# Tuning a nanobody against an acidic helical surface

A tyrosine touched by three residues of one nanobody loop was the landmark of this site, a helical surface rich in aspartate and glutamate. The target was a GAK system XXXCH domain-containing protein from Oceanidesulfovibrio. Every structure here was modelled, and every binding outcome was predicted from those models rather than measured.

Target sequence: MNFKQIKVLMDECFSGIEEKAKAGEMPALDDVNEFIRLVKRMSMFTRDEWADDFEDFNYMANQLHHAVNKGELGNAIQIVESLNEAQTYCHQSHRY

Starting nanobody: EVQLVESGGGLVQAGGSLRLSCVASGIDLRLFKLAWYRQPPGNERDWVATIFLRRIEYADSVKGRFTVSRDNAKNTLYLQMNSLEPEDTATYYCWDHYNKIWGQGTLVTVSS

In silico complex, binder last:
Amino acid sequence: MNFKQIKVLMDECFSGIEEKAKAGEMPALDDVNEFIRLVKRMSMFTRDEWADDFEDFNYMANQLHHAVNKGELGNAIQIVESLNEAQTYCHQSHRY
Amino acid sequence: EVQLVESGGGLVQAGGSLRLSCVASGIDLRLFKLAWYRQPPGNERDWVATIFLRRIEYADSVKGRFTVSRDNAKNTLYLQMNSLEPEDTATYYCWDHYNKIWGQGTLVTVSS
């Protein structure tokens, strides 16, 4: 599986998580687990200059997992918003 | 509960330097967008700088003089202020963008 294929799967998985959060619903724990796996796999294809960005992303995804597991809906929604903004910065910063 | 506590304000001569601290509790600074604002006496709060992840943005009026940094281990945000002038006199506030929480503020007075 290549970088492009993993990125498509990761984006689809995150879209499902975001859809739930925007509806005021708790994201599914299985979806958060899948997102974490995909982020980790994508990091194996990135250059060292991206390592800090993916470390931050992975940290945020694990904190989302913690919030979902504890039933903290408000915190989970806010972390999803932060992840969405982090994704935008990563895309703009590393377009090249 | 989320709490932001600023410190490090005081009286300083023009041309001097000061470092402000914002200690956070109840949130992880790595997760959220934070900012410094300042309120000059009798005026509105003005944006100073914003930090999210590794990106820092500054108001034009402070670029090159002020530097934001973060110590994740201490859950603390810093504002290093150099080349201070009387117009920098203000109460400085830390702001959590997502939780909509202000700190209590710390007063900086720059004398001529």
């Amino acid at each position: 599986m290549n970088f492009k294929q993993i990125k498509v799967l990761m984006d689809e998985c995150f879209s499902g998580i975001e859809e739930k959060a925007k509806a005021g619903e708790m994201p599914a724990l299985d979806d958060v687990n899948e997102f974490i796996r995909l982020v980790k796999r994508m990091s194996m294809f990135t250059r060292d200059e991206w390592a800090d960005d993916f470390e931050d992303f992975n940290y945020m995804a694990n904190q989302l997992h913690h919030a979902v597991n504890k039933g903290e809906l408000g915190n989970a929604i806010q972390i999803v918003e932060s992840l969405n903004e982090a994704q935008t910065y990563c895309h703009q910063s590393h377009r090249y | 509960e989320v709490q932001l506590v600023e410190s490090g304000g005081g009286l300083v001569q023009a041309g001097g330097s000061l470092r402000l601290s914002c200690v956070a509790s109840g949130i992880d600074l790595r997760l959220f967008k934070l900012a410094w604002y300042r309120q000059p006496p009798g005026n509105e709060r003005d944006w100073v700088a914003t930090i999210f992840l590794r990106r820092i943005e500054y108001a034009d009026s402070v670029k090159g003089r002020f530097t934001v940094s973060r110590d994740n281990a201490k859950n603390t945000l810093y504002l290093q202020m150099n080349s201070l002038e009387p117009e920098d006199t203000a109460t400085y506030y830390c702001w959590d963008h997502y939780n909509k929480i202000w700190g209590q503020g710390t007063l900086v007075t720059v004398s001529s």

Numbering is sequential along each chain, not by an antibody scheme. The landmark, target Tyr59, met the binder's Asp28, Arg30 and Leu31 in its first binding loop, CDR1. Binder residues 52 to 55, in CDR2, reached from the target's Asp52 and Asp56 to its Tyr89, while CDR3 contributed Tyr98. This design was the initial lead.

## 1. Positions 30, 33 and 99

With leucine in place of Arg30, asparagine in place of Lys33 and glutamate in place of Asn99, predicted affinity was lower. Arg30 had rested against target Tyr59, and Lys33 had formed a salt bridge with target Glu85. The mutant could not be placed reliably, but losing two positive charges and adding a negative one plausibly suited the acidic surface poorly.

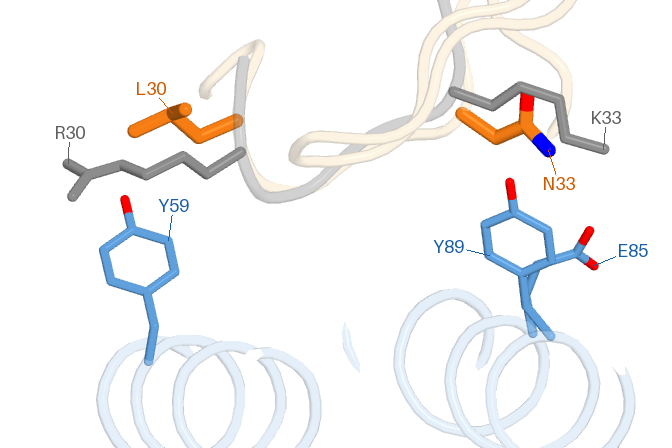
Leucine in place of Arg30 and asparagine in place of Lys33, with old side chains gray, new ones orange, and target Tyr59, Glu85 and Tyr89 blue. In every panel, a dashed line is a polar contact in that particular model; a bond that most other predictions lack is treated as absent in the text.

## 2. Positions 31, 54 and 55

Proline in place of Leu31, glycine in place of Arg54 and histidine in place of Arg55 were predicted to impair binding. Leu31 had nestled against target Tyr59, Met60 and Gln63, its backbone hydrogen-bonded to target Ser82, while Arg54 had paired with target Asp56. No dependable complex emerged. Proline may have distorted one loop, and glycine may have loosened the other.

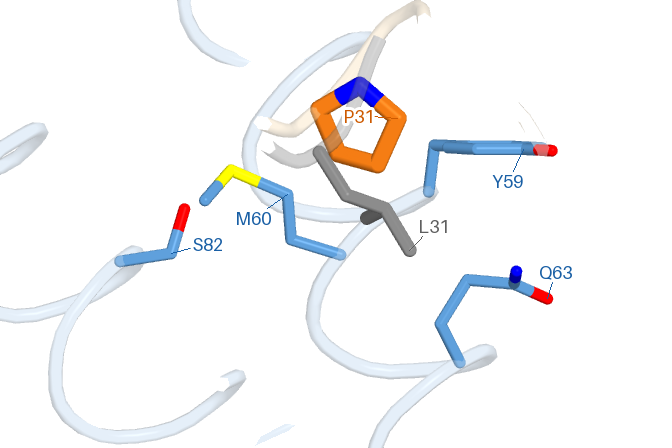
Proline in place of Leu31, beside target Tyr59, Met60, Gln63 and Ser82.

## 3. Position 52

Arginine in place of Phe52 was expected to reduce affinity. The ring had lain across target Ser82, Glu85, Ala86 and Tyr89, whereas the mutant's position was uncertain. This patch apparently preferred a flat, nonpolar group to a flexible cation, even with an acid nearby.

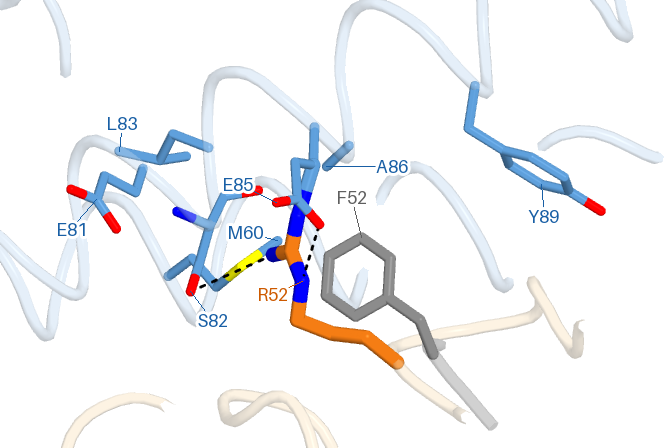
Arginine in place of Phe52, with target Ser82, Glu85, Ala86 and Tyr89.

## 4. Positions 28, 53 and 54

The mutant with arginine in place of Asp28, methionine in place of Leu53 and threonine in place of Arg54 was expected to be a weaker binder. It gave up the side chains that had hydrogen-bonded to target Tyr59, touched target Met60 and Ala86, and paired with target Asp56. Without a trustworthy arrangement, the cause remained open.

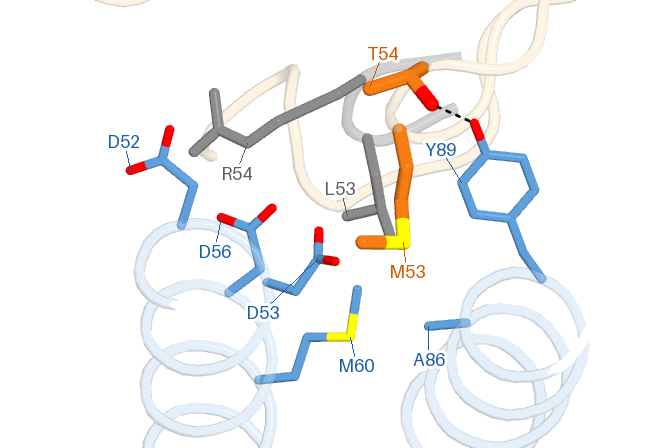
Methionine in place of Leu53 and threonine in place of Arg54, near target Asp52, Asp56, Met60 and Ala86.

## 5. Positions 32, 53 and 55

With asparagine in place of Phe32, isoleucine in place of Leu53 and tyrosine in place of Arg55, the modelled interface improved. Tyr55 kept the arginine's contact with target Tyr89 and added a hydrogen bond to target Asp53. Ile53 touched target Asp56 and Ala86 but not Met60, and Asn32 lost the phenylalanine's contact with target Gln78.

A ring that could both pack and hydrogen-bond may have outweighed those losses, though no change was isolated. All three were carried forward in the new lead.

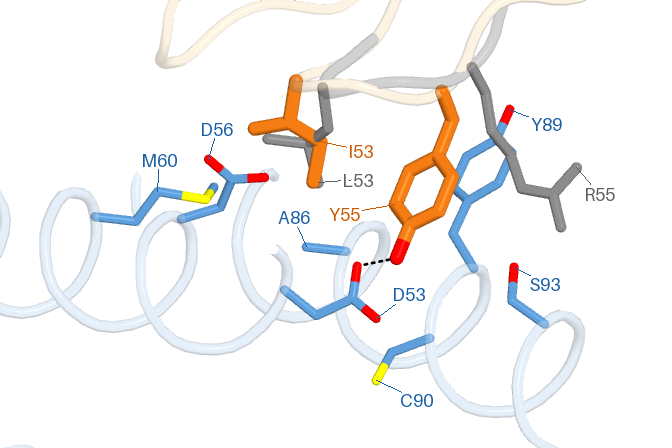
Isoleucine in place of Leu53 and tyrosine in place of Arg55, with target Asp53, Asp56, Ala86 and Tyr89.

## 6. Position 54

Histidine in place of Arg54 made predicted affinity far lower. The arginine had formed a salt bridge with target Asp56 and a hydrogen bond to the backbone of target Asp52. The mutant had no reliable placement. In this particular background, the shorter, mostly neutral histidine may have been unable to replace those interactions.

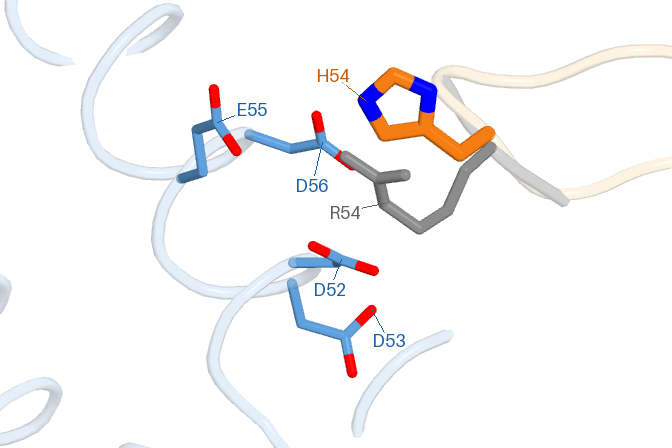
Histidine in place of Arg54, overlaid on the earlier design's pose near target Asp52 and Asp56.

## 7. Positions 32, 54 and 99

Phenylalanine in place of Asn32, histidine in place of Arg54 and leucine in place of Asn99 were predicted to improve binding. Phe32 regained target Gln78, and His54 lay against target Asp52 and Asp53 while hydrogen-bonding to Asp56. Leu99 made no lasting contact, but binder Tyr55 now also reached target Ser93.

The histidine that had been costly alone was therefore acceptable in this company, perhaps because the restored ring helped seat CDR1. This mutant became the current lead.

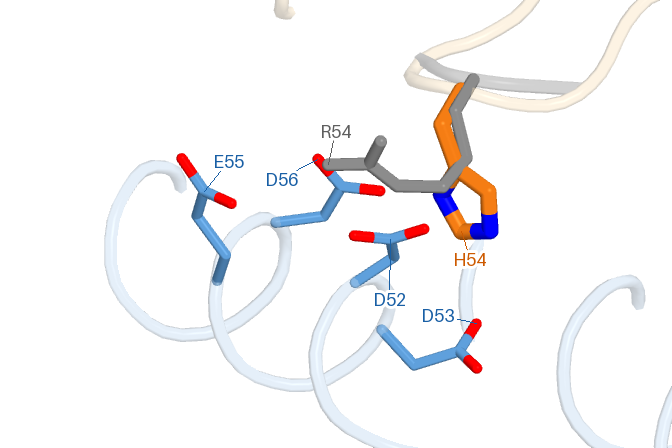
Histidine in place of Arg54, among target Asp52, Asp53, Glu55 and Asp56.

## 8. Positions 53, 55 and 98

Leucine in place of Ile53, arginine in place of Tyr55 and alanine in place of Tyr98 were expected to reduce affinity sharply. Leu53 touched the same residues as the isoleucine had. Arg55 kept target Tyr89, forming a salt bridge with target Asp53 and a hydrogen bond to target Ser93. Ala98 lost target Ser82 and only grazed Gln78. With other contacts gained elsewhere, these differences did not explain so large a drop.

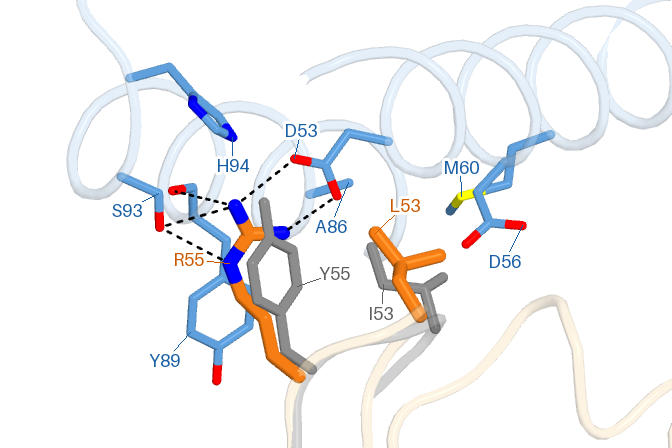
Arginine in place of Tyr55 and leucine in place of Ile53, with target Asp53, Met60, Tyr89 and Ser93.

## 9. Positions 28, 31 and 33

With leucine in place of Asp28, tyrosine in place of Leu31 and arginine in place of Lys33, the nanobody was expected to be a much weaker binder. Asp28 had hydrogen-bonded to target Tyr59, Leu31 had fitted among target Tyr59, Met60, Gln63 and Ile79, and Lys33 had linked target Glu85 and Tyr89. The new geometry was unresolved, but crowding by larger side chains and a lost hydrogen bond were plausible causes.

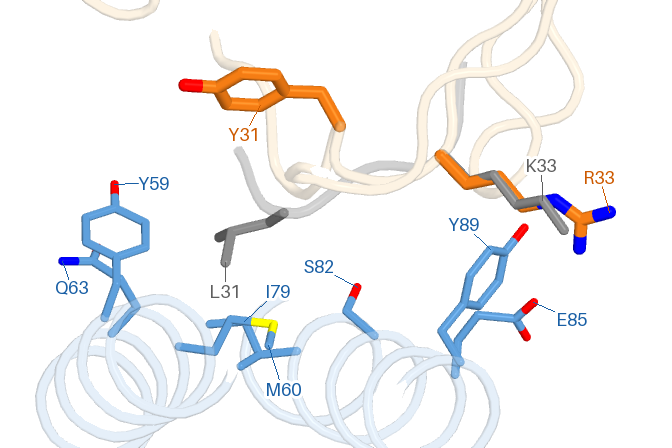
Tyrosine in place of Leu31 and arginine in place of Lys33, overlaid on the earlier pose with target Tyr59, Met60, Glu85 and Tyr89.

## 10. Positions 54, 55 and 98

Arginine in place of His54, arginine in place of Tyr55 and phenylalanine in place of Tyr98 left predicted affinity much lower. His54 and Tyr55 had hydrogen-bonded to target Asp56 and Asp53, respectively, and Tyr98 had touched target Gln78 and Ser82. No convincing complex formed, suggesting that extra positive charge was no substitute for fit.

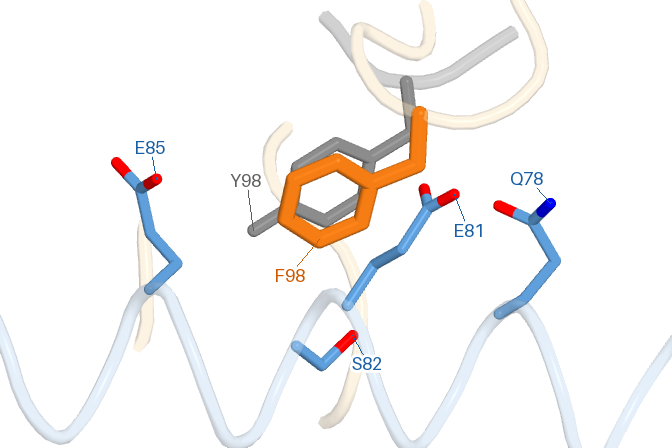
Phenylalanine in place of Tyr98, near target Gln78, Glu81, Ser82 and Glu85.

## 11. Position 98

Alanine in place of Tyr98 left predicted affinity about the same. The tyrosine's contacts with target Gln78 and Ser82 dwindled to a brush with Gln78, while binder Phe32 picked up Ser82. The ring thus seemed dispensable, pointing to the CDR2 changes, or the combination, as the problem in mutant 8. The current lead kept Tyr98.

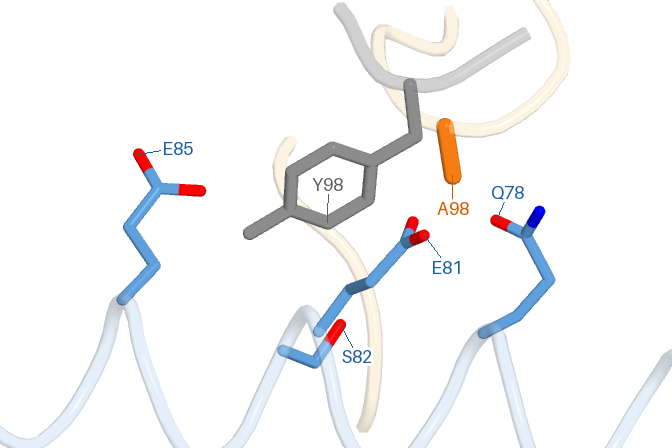
Alanine in place of Tyr98, near target Gln78, Glu81, Ser82 and Glu85.

## 12. Positions 30, 52 and 55

Glycine in place of Arg30, valine in place of Phe52 and tryptophan in place of Tyr55 were predicted to impair binding severely. The mutant could not be positioned with confidence. Glycine had no side chain to offer target Tyr59, valine probably covered less of the helix around target Ala86, and tryptophan lacked the hydroxyl suited to target Asp53.

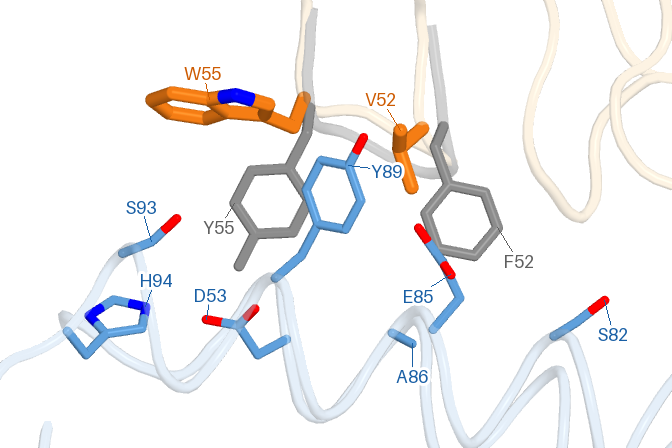
Tryptophan in place of Tyr55 and valine in place of Phe52, overlaid on the earlier pose with target Asp53, Ala86 and Tyr89.

## 13. Position 34

Phenylalanine in place of Leu34 was expected to enhance affinity. Neither side chain made steady contact with the target. However, nearby binder Phe32 gained target Ile79 and Ser82, while Tyr98 let go of target Gln78. The effect was presumably indirect, with the larger residue adjusting how CDR1 sat. Phe34 joined the current lead.

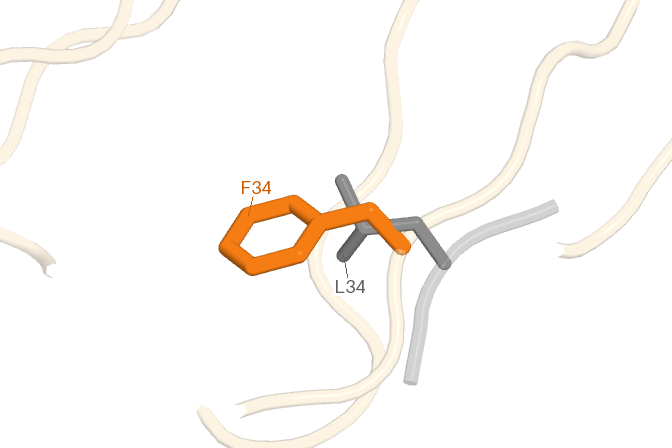
Phenylalanine in place of Leu34, with no target residue close enough to draw.

## 14. Positions 52, 55 and 98

With tyrosine in place of Phe52, leucine in place of Tyr55 and glutamate in place of Tyr98, the modelled interface deteriorated markedly. Tyr52 added hydrogen bonds to target Ser82 and the backbone of Ala86. Leu55 kept target Tyr89 but lost the bond to target Asp53, and Glu98 sat close to target Glu81. Charge repulsion, the lost bond or the cost of burying a hydroxyl could each have outweighed the gains.

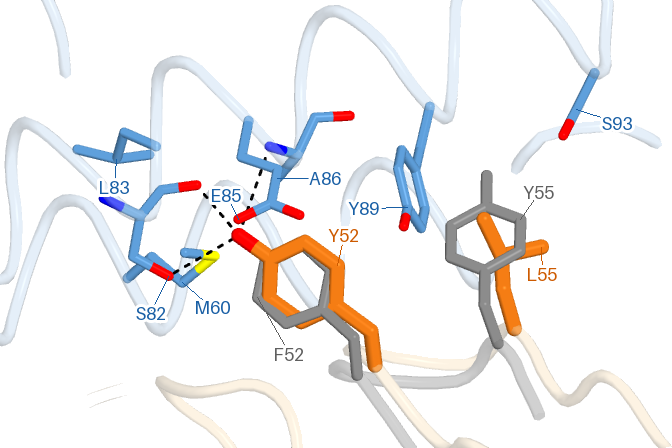
Tyrosine in place of Phe52 and leucine in place of Tyr55, with target Ser82, Ala86 and Tyr89.

## 15. Positions 30, 53 and 54

Valine in place of Arg30, arginine in place of Ile53 and tyrosine in place of His54 gave a far lower predicted affinity. In the current lead, Arg30 had formed a salt bridge with target Glu55, which valine could not do. The new arrangement was uncertain, but two bulkier CDR2 residues may also have crowded target Asp56.

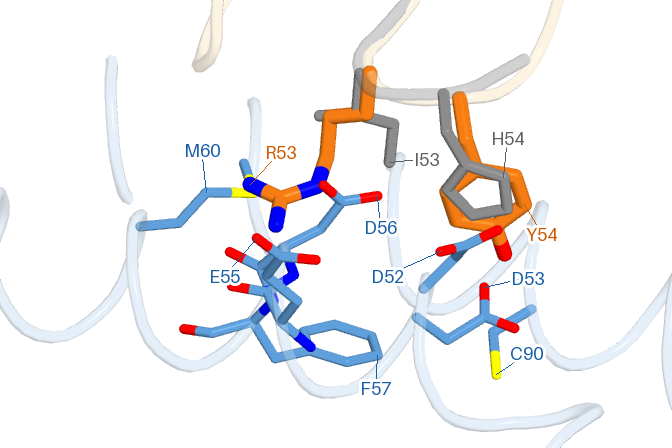
Arginine in place of Ile53 and tyrosine in place of His54, overlaid on the earlier pose with target Asp52, Asp56 and Met60.

## 16. Positions 55, 98 and 99

With arginine in place of Tyr55, proline in place of Tyr98 and tryptophan in place of Leu99, expected affinity was essentially unchanged. Arg55 again engaged target Asp53, Tyr89 and Ser93. Pro98 traded target Ser82 and Glu85 for Gln78, and Trp99 settled against target Gly74 and Gln78. Gains and losses may have cancelled, and none of the changes was kept.

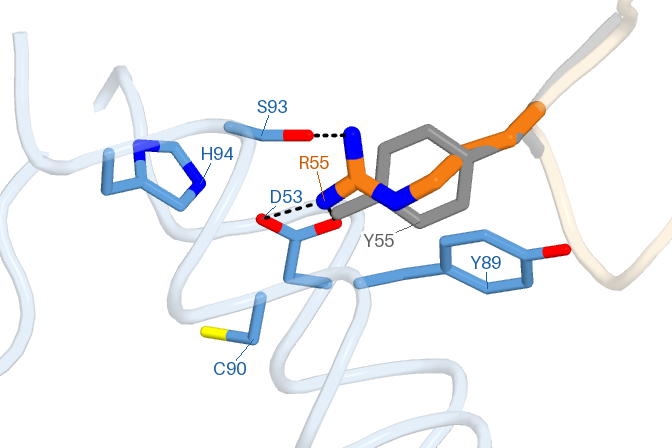
Arginine in place of Tyr55, beside target Asp53, Tyr89 and Ser93.

## 17. Positions 53, 54 and 55

Leucine in place of Ile53, arginine in place of His54 and arginine in place of Tyr55 restored the starting CDR2 and were predicted to impair binding greatly. Leu53 added target Met60, and the arginines replaced hydrogen bonds with salt bridges to target Asp53, Glu55 and Asp56, while binder Arg30 lost its bridge to Glu55. The contacts alone did not explain the result, although immobilizing and dehydrating long, charged side chains can cost more than salt bridges return.

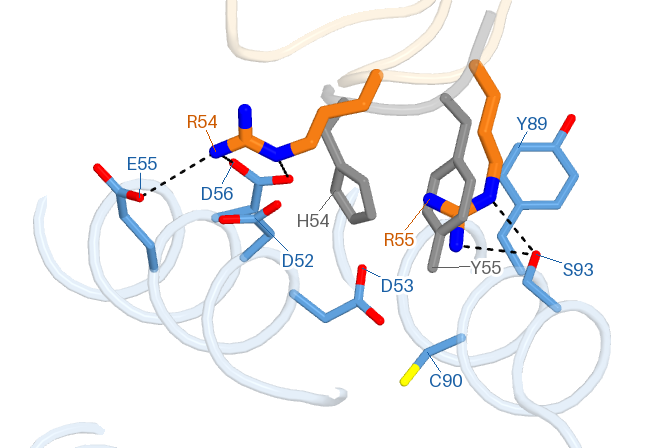
Arginine in place of both His54 and Tyr55, with target Asp53, Glu55, Asp56 and Tyr89.

## What the predictions favored

The best design was mutant 13, carrying Phe34, Ile53, His54, Tyr55 and Leu99. It was expected to be a far stronger binder than the start, though its modelled interface was only moderately confident.

Final nanobody: EVQLVESGGGLVQAGGSLRLSCVASGIDLRLFKFAWYRQPPGNERDWVATIFIHYIEYADSVKGRFTVSRDNAKNTLYLQMNSLEPEDTATYYCWDHYLKIWGQGTLVTVSS

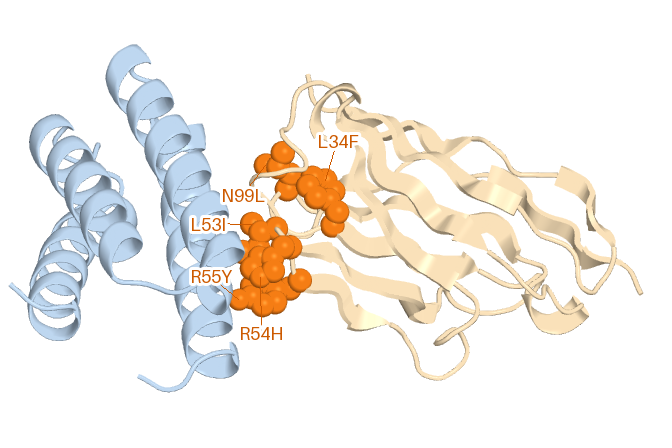
The whole final complex, with the target pale blue, the binder pale orange and side chains that differ from the start as orange spheres.

In the binder's CDR2, the predictions favored phenylalanine at 52 against target Ala86 and Tyr89, followed by compact, nonpolar Ile53 and two hydrogen-bonding rings, His54 and Tyr55, facing the target's aspartates. Those three were supported as a set, and the histidine depended on its background.

In CDR1, they favored keeping Asp28 and Arg30 at target Tyr59, nonpolar Leu31 and Phe32 around target Ile79, and Lys33 paired with target Glu85, though none was tested alone. Phenylalanine at 34 helped without touching the target. CDR3 was more forgiving, with position 98 accepting alanine.

The predictions argued against arginine at 52 and, less directly, against shrinking that residue, enlarging 31 or 53, or placing an acid near target Glu81. Acidic as this site was, they favored well-fitted rings and hydrogen bonds over loading CDR2 with arginine.